# Side-chain choices in a minibinder for a DUF4265 protein

The target is a DUF4265 domain-containing protein from Actinomycetes, and the binder has 88 residues. All structures and changes in binding here are predictions, not measurements.

Target sequence: MTQDAVHPEPVWRERSDFIIGAPLPEPGRSEQLWARRLGEHRFEVCCVPFFLYDVALGDVVTTDAAYDLVEVRVRSGRSVLRAWFGESPLGRAERDAVAADLAAAGGLLEWSSPNLLAVDAADAAVADAVTARLTAREDRGHLVFEVGSRPGGSSG

Starting binder: MINIYSKYDEKTGKLIINGIFRVKEIEEEQTYEVDGLTLKLYENEDGEYILDITTESGETFSITADKVDKEDDDDPPIADFQIRGVID

Predicted complex (target, then binder):
């Protein structure tokens, strides 16, 4: 069993030039993120996180000396939603149809496994459309979903 | 483009190698040196693009290309590797 999550098909593959780590709450577990280097320890996230919370595609983050993420410096304004199919009655073709529907609504997608789909929404309109489609599918028992990240305020 | 780093995890005693290796115009076996690592790129008998990574202490591991782009037969292929190695 691997301790690290990886992104074999990052949505911004050609934009990225670096790999950073992101520690997860479970001990010894991390998620490897594709990123575009902006400075010595400052990066733009180039994939749609599968397990990490409160980090979105396009966020500018900082890392420590070991290149592990420590802080989100600038939020991109994008959202992350995740669909879990592990208890779903849907087969592969139907799951692919759900993914195609989310993409048609404007989502950018990455599959972590046959059971876990991460969705990026570039703005509030796409986030609303993706959420509505996920909600309808969840109500029918096809999946459960969560919000992995939503635009944060800069109050304070 | 070759952006690879290694880091030593003192708690586990393991060497972690992370990065991206992205190359064009793969014609024959090629060797690269980055951050004390020796990288050997070649095409195996099954047509897969392989990257062998050898550390300064002589440990070796292999990865297969994550993506190979070949739009036309005349275009040189582009092979893309996400490097993730744990050694020790």
């Amino acid at each position: 069993m691997t301790q690290d999550a990886v992104h074999p098909e990052p949505v911004w593959r050609e934009r990225s030039d670096f790999i950073i780590g992101a520690p997860l709450p479970e001990p010894g577990r991390s998620e490897q993120l594709w990123a575009r280097r902006l400075g010595e320890h400052r990066f733009e996230v180039c994939c749609v996180p599968f397990f990490l919370y409160d980090v979105a595609l396009g966020d500018v983050v900082t890392t420590d000396a070991a290149y592990d993420l420590v802080e989100v410096r600038v939020r991109s304004g994008r959202s992350v939603l995740r669909a879990w199919f592990g208890e779903s009655p849907l087969g592969r073709a139907e799951r692919d149809a759900v993914a195609a529907d989310l993409a048609a609504a404007g989502g950018l997608l990455e599959w972590s496994s046959p059971n876990l789909l991460a969705v990026d929404a570039a703005d509030a309109a796409v986030a609303d459309a993706v959420t509505a489609r996920l909600t309808a599918r969840e109500d029918r028992g096809h999946l459960v979903f969560e919000v992995g990240s939503r635009p944060g305020g800069s109050s304070g | 483009m070759i952006n690879i780093y290694s880091k030593y995890d003192e708690k586990t005693g393991k060497l972690i190698i992370n990065g991206i290796f992205r190359v064009k115009e793969i014609e024959e076996e090629q060797t690269y040196e980055v951050d004390g690592l020796t990288l050997k790129l070649y095409e195996n008998e099954d047509g897969e693009y392989i990257l062998d990574i050898t550390t300064e202490s002589g440990e070796t591991f292999s990865i297969t290309a994550d993506k190979v782009d070949k739009e036309d037969d005349d275009d040189p292929p582009i092979a893309d590797f996400q490097i993730r190695g744990v050694i020790d």

The starting binder lays its first two strands against target Asp17, Phe18 and Ile19, while its eighth strand reaches target Arg13 and Trp34. Each trial edits the current lead, the best design so far, which at first is this one.

## Trial 1

Problem: Binder Tyr5 rests on target Phe18 and Tyr67 and hydrogen-bonds to the Ile19 backbone. Binder Lys7 contacts target Ala66 and pairs with Asp68, while binder Gln82 meets target Ile19 and Trp34. Is Y5W/K7Q/Q82K an improvement?

Solution: No, it is predicted to be a large step backward, with no reliable pose. A bulkier ring, a lost salt bridge or a charge beside hydrophobic residues could each be responsible.

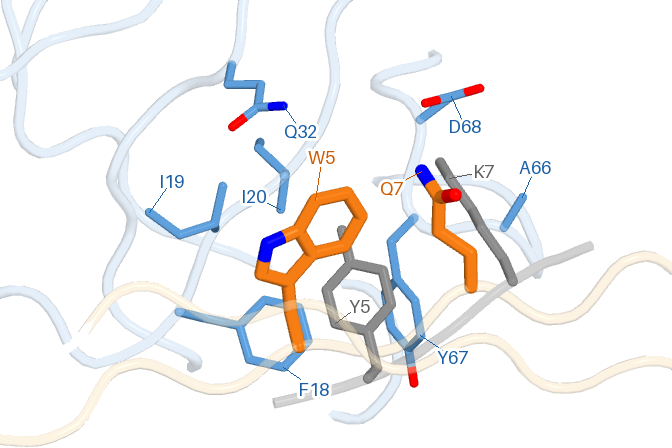
Y5W and K7Q near target Phe18, Tyr67 and Asp68, with old side chains gray, new ones orange and target residues blue. Dashes in these pictures mark polar contacts in a single prediction; the text counts only contacts that most of the models share.

## Trial 2

Problem: Binder Arg22 hydrogen-bonds to the backbone of target Arg13 and Ser16. How does R22K look for binding?

Solution: Poor; predicted binding deteriorates sharply, and placement becomes uncertain. Lysine keeps the charge but probably cannot bridge backbone carbonyls as arginine's broad guanidinium group does.

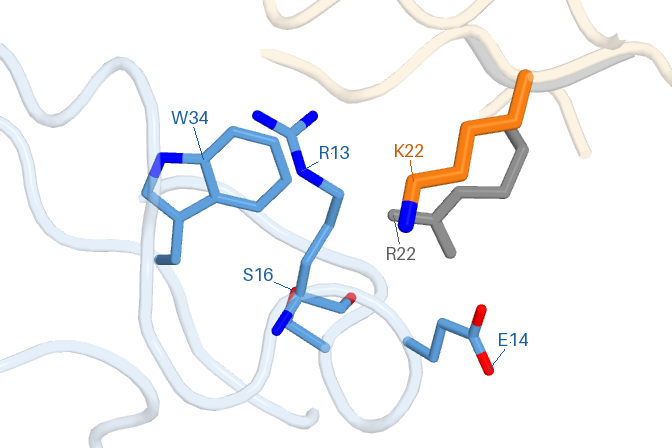
R22K, laid onto the earlier pose, with target Arg13 and Ser16.

## Trial 3

Problem: Binder Gly19, in the second strand, grazes target Ile19. Which way does G19A shift affinity?

Solution: Downward; predicted affinity drops, and no dependable pose emerges. The added methyl may crowd the site or disturb the strand, though the contacts do not settle this.

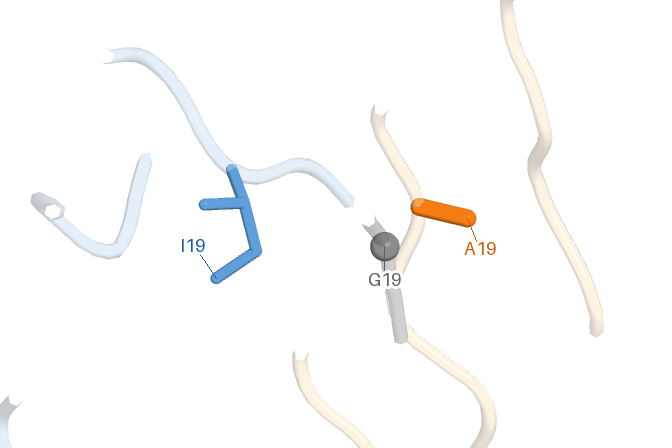
G19A beside target Ile19.

## Trial 4

Problem: Binder Ile20 lies against target Asp17, Phe18, Ile19 and Trp34. Binder Gln82 touches target Ile19 and hydrogen-bonds to Trp34, while binder Thr64 makes no lasting contact. Does I20L/T64P/Q82L hold the target more firmly?

Solution: Yes, far more firmly in the model, and it becomes the current lead. Binder Leu20 covers target Asp17 and Phe18, binder Leu82 covers Ile19 and Trp34, and Pro64 stays off the interface. The pose shifts: binder Asn18 gains target Phe18 and Tyr67 and bonds to the Ile19 backbone, while binder Tyr5 and Lys7 lose their backbone bonds. Leucine plausibly suits this hydrophobic patch better than glutamine, but no edit can be credited alone.

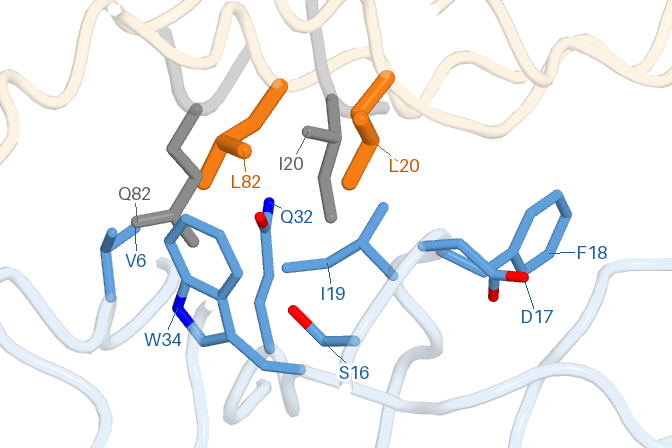
I20L and Q82L with target Asp17, Phe18, Ile19 and Trp34.

## Trial 5

Problem: Besides those leucines, binder Arg84 now lies along target Ile19, Ile20 and Gln32, bonds to the Tyr67 backbone and pairs with Asp68. Does L20I/L82I/R84K gain or lose affinity?

Solution: It loses heavily in the prediction and finds no convincing pose. Isoleucine branches nearer the backbone and lysine offers fewer hydrogen bonds, so any of these conservative edits could spoil the fit.

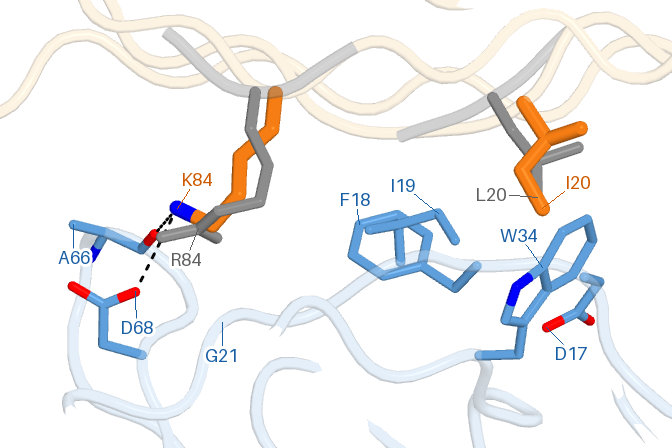
R84K and L20I with target Phe18, Ile19 and Asp68.

## Trial 6

Problem: Binder Arg22 retains its backbone bonds and adds another bond to target Ser16, but sits near the positive charge of target Arg13. How does R22K compare with the current lead?

Solution: It falls far short in predicted affinity, again without a trustworthy pose. Lysine would keep the repulsion while likely giving up the bonds that offset it.

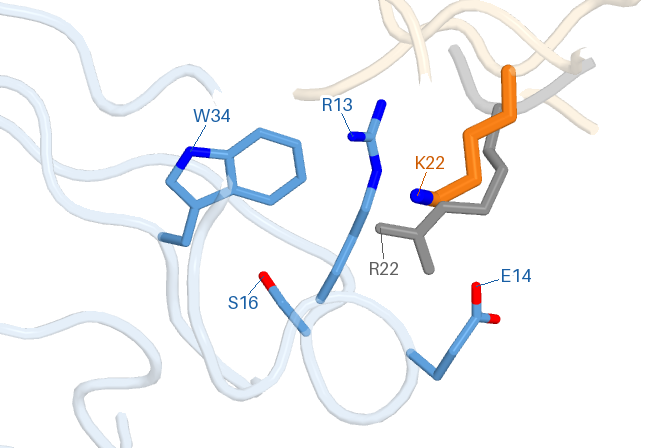
R22K with target Arg13, Glu14 and Ser16.

## Trial 7

Problem: Binder Ile16 touches target Ala66, while binder Thr55 and Asp75 have no stable target partner. Is I16V/T55I/D75E an improvement?

Solution: No, the model shows a major setback. None of the new side chains holds a contact, although binder Asn3 gains one with target Asp17. Valine may be too short to reach Ala66, but the other edits could also contribute.

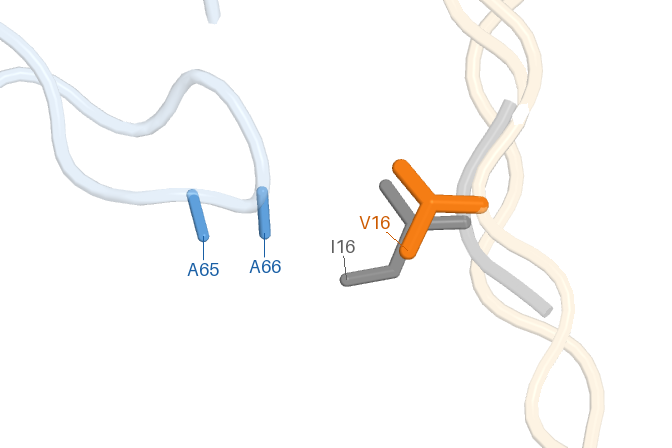
I16V near target Ala65 and Ala66.

## Trial 8

Problem: Binder Asp66, in the seventh strand, only brushes target Val6. How does D66L look for binding?

Solution: Promising; predicted binding improves, making this the current lead. Leu66 settles against target Val6, which probably prefers a hydrophobic neighbor to a carboxylate. Elsewhere, binder Ile16 gains target Tyr67, and binder Asn3 leaves target Phe18.

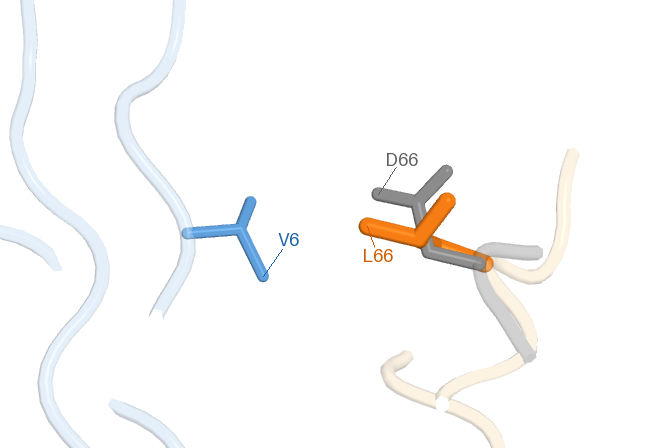
D66L beside target Val6.

## Trial 9

Problem: Binder Val68 sits against target Pro8 and Trp34 and makes a backbone hydrogen bond with Arg13. Binder Lys70 pairs with target Glu14, and binder Glu71 lies near the similarly charged target Glu9. Which way does V68A/K70R/E71N shift affinity?

Solution: Steeply downward, by prediction. Binder Ala68 retains only Trp34. Arg70 still pairs with Glu14 but presses against positive Arg13, and Asn71 hardly reaches Glu9. Lost packing and added repulsion may outweigh the relief at position 71.

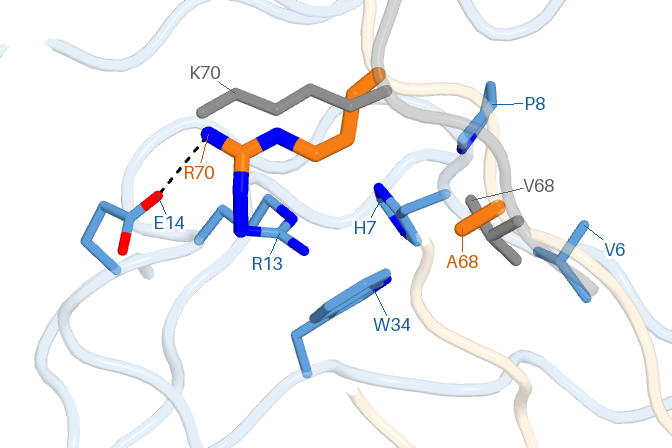
V68A and K70R with target Pro8, Arg13, Glu14 and Trp34.

## Trial 10

Problem: Binder Lys7 now forms a salt bridge with target Glu40, and binder Phe21 makes no consistent contact. Does K7N/F21M hold the target more firmly?

Solution: Yes, the model binds more firmly, and this becomes the current lead. Asn7 bonds to the backbone of target Ala65 and rests on Tyr67, while binder Asp9 also gains Ala65. A short amide may suit this loop better than a flexible lysine, though Met21 could help indirectly without touching the target.

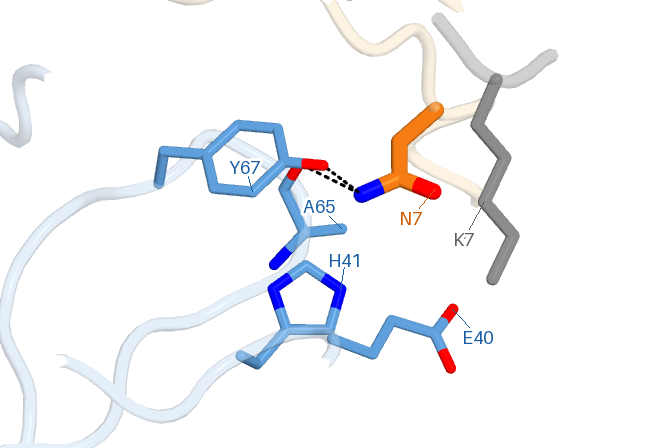
K7N with target Glu40, Ala65 and Tyr67.

## Trial 11

Problem: Binder Arg22 still bonds to target Arg13 and Ser16, while binder Ser6 and Ala79 have no regular target contact. Does S6A/R22K/A79E gain or lose affinity?

Solution: It loses a great deal of predicted affinity. Lys22 keeps only the repulsion from Arg13, and Ala6 and Glu79 find no partner. Binder Asp9, Ile16 and Asp69 lose contacts, while Leu20 and Leu82 gain some. Lysine is a likely cause, though perhaps not the only one.

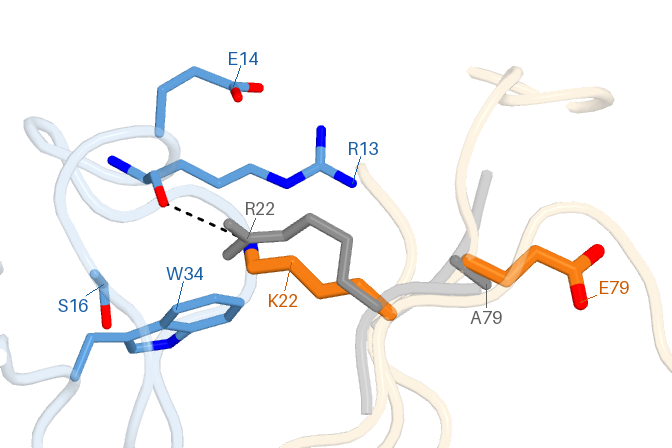
R22K and A79E with target Arg13, Ser16 and Trp34.

## Trial 12

Problem: Binder Ser6 lies between the interface residues Tyr5 and Asn7 without engaging the target itself. How does S6A alone compare with the current lead?

Solution: It falls well short in the prediction. Ala6 makes no contact either, yet binder Ile16 leaves target Tyr67, and binder Arg22 and Arg84 lose bonds to Ser16 and Tyr67, respectively. The hydroxyl may support the binder's own shape, but the contacts give no direct explanation.

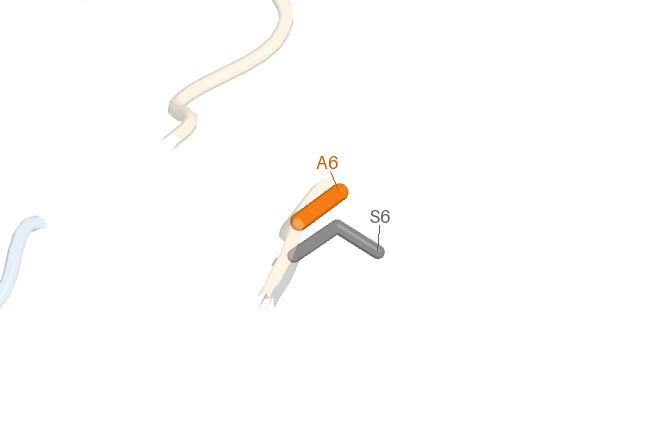
S6A, with no target residue close enough to draw.

## Trial 13

Problem: Binder Leu20 covers target Asp17, Phe18 and Trp34, and binder Leu82 covers Ile19 and Trp34. Is L20D/L82F an improvement?

Solution: No, it is a large predicted step backward, with no settled pose. Aspartate would put a negative charge beside target Asp17 and aromatic rings, while phenylalanine may be too bulky. Either could suffice.

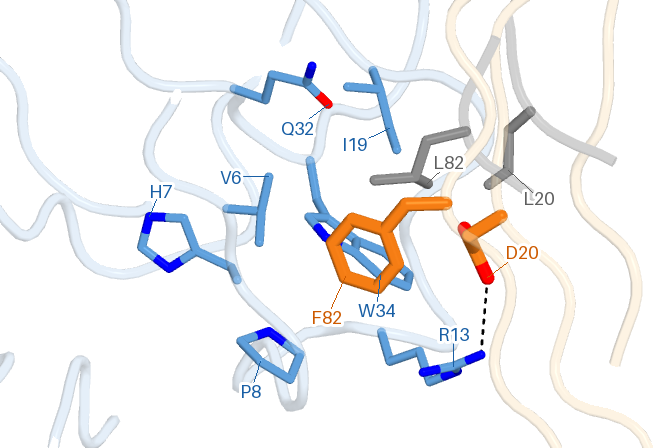
L82F and L20D with target Ile19, Gln32 and Trp34.

## Trial 14

Problem: Binder Arg22 holds target Arg13 and Ser16, whereas binder Gln30 and Asp75 lack steady partners on the target. How does R22K/Q30E/D75E look for binding?

Solution: Poor; modelled binding deteriorates. Lys22 merely skims target Arg13, Ser16 and Trp34, and neither glutamate engages. Binder Val68, Asp69 and Lys70 lose contacts with Arg13, suggesting that Arg22 helps keep this region together.

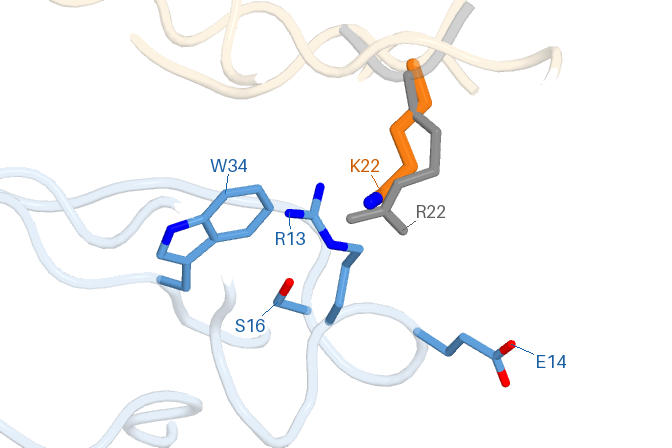
R22K with target Arg13, Ser16 and Trp34.

## Trial 15

Problem: Binder Gln30 sits in the third strand, clear of the target. Which way does Q30E alone shift affinity?

Solution: Neither way; predicted affinity is about unchanged, and the current lead stays. Glu30 is probably too distant for its charge to matter.

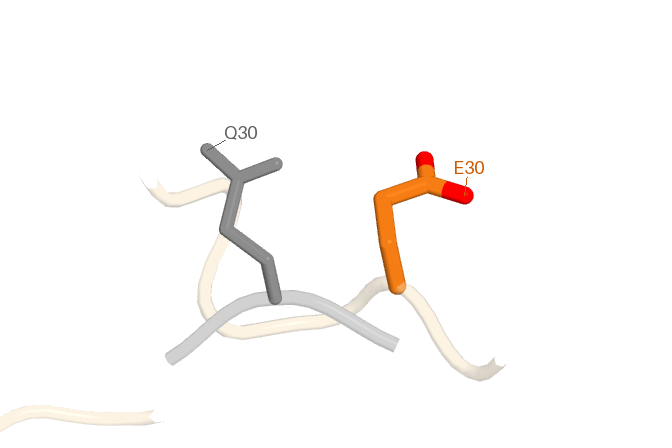
Q30E, with the old binder laid onto the new pose and no target residue close enough to draw.

## Trial 16

Problem: Binder Asp75 sits in a loop away from the interface. Does D75E alone hold the target more firmly?

Solution: No, about as firmly in the model, so the current lead stands. Glu75 keeps the charge and gains no contact. With Q30E also neutral, R22K is the likely cause of the loss in trial 14.

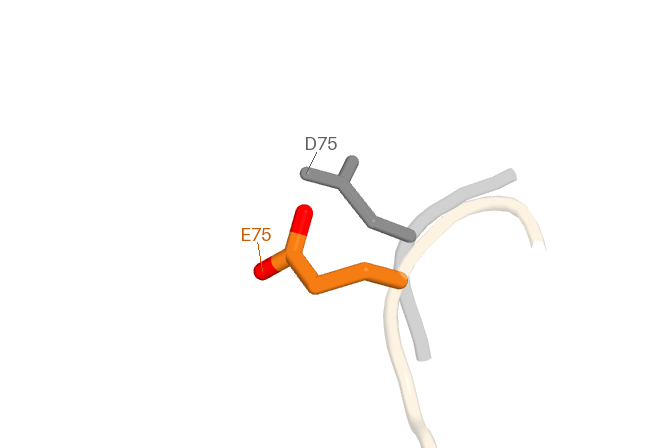
D75E, with no target residue close enough to draw.

## What this target wants

The best design comes from trial 10 and carries K7N/I20L/F21M/D66L/T64P/Q82L. It is predicted to bind far better than the start, with a confidently modelled interface.

Final binder: MINIYSNYDEKTGKLIINGLMRVKEIEEEQTYEVDGLTLKLYENEDGEYILDITTESGETFSIPALKVDKEDDDDPPIADFLIRGVID

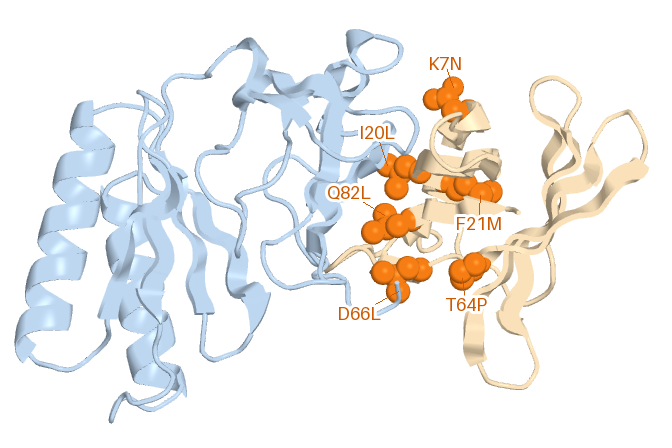
The final complex, with the target pale blue, the binder pale orange and changed side chains as orange spheres.

The predictions favor medium-sized hydrophobic side chains at the center: binder Leu20 and Leu82 over target Phe18, Ile19 and Trp34, binder Leu66 on target Val6, and binder Val68 on target Pro8 and Trp34. Binder Ile16 reaches target Ala66 and Tyr67.

Around these, they favor polar groups that reach the target's backbone: binder Asn7 to Ala65, Asn18 to Ile19, Arg22 to Arg13 and Ser16, and Arg84 to Tyr67. Salt bridges from binder Lys70, Asp80 and Arg84 meet target Glu14, Arg13 and Asp68, respectively.

The clearest edits to avoid are R22K, S6A and G19A, each predicted to hurt on its own. Charge at binder position 20 or 82, isoleucine or phenylalanine at 82, and smaller side chains at 16 or 68 also look unfavorable, though these appear only alongside other edits.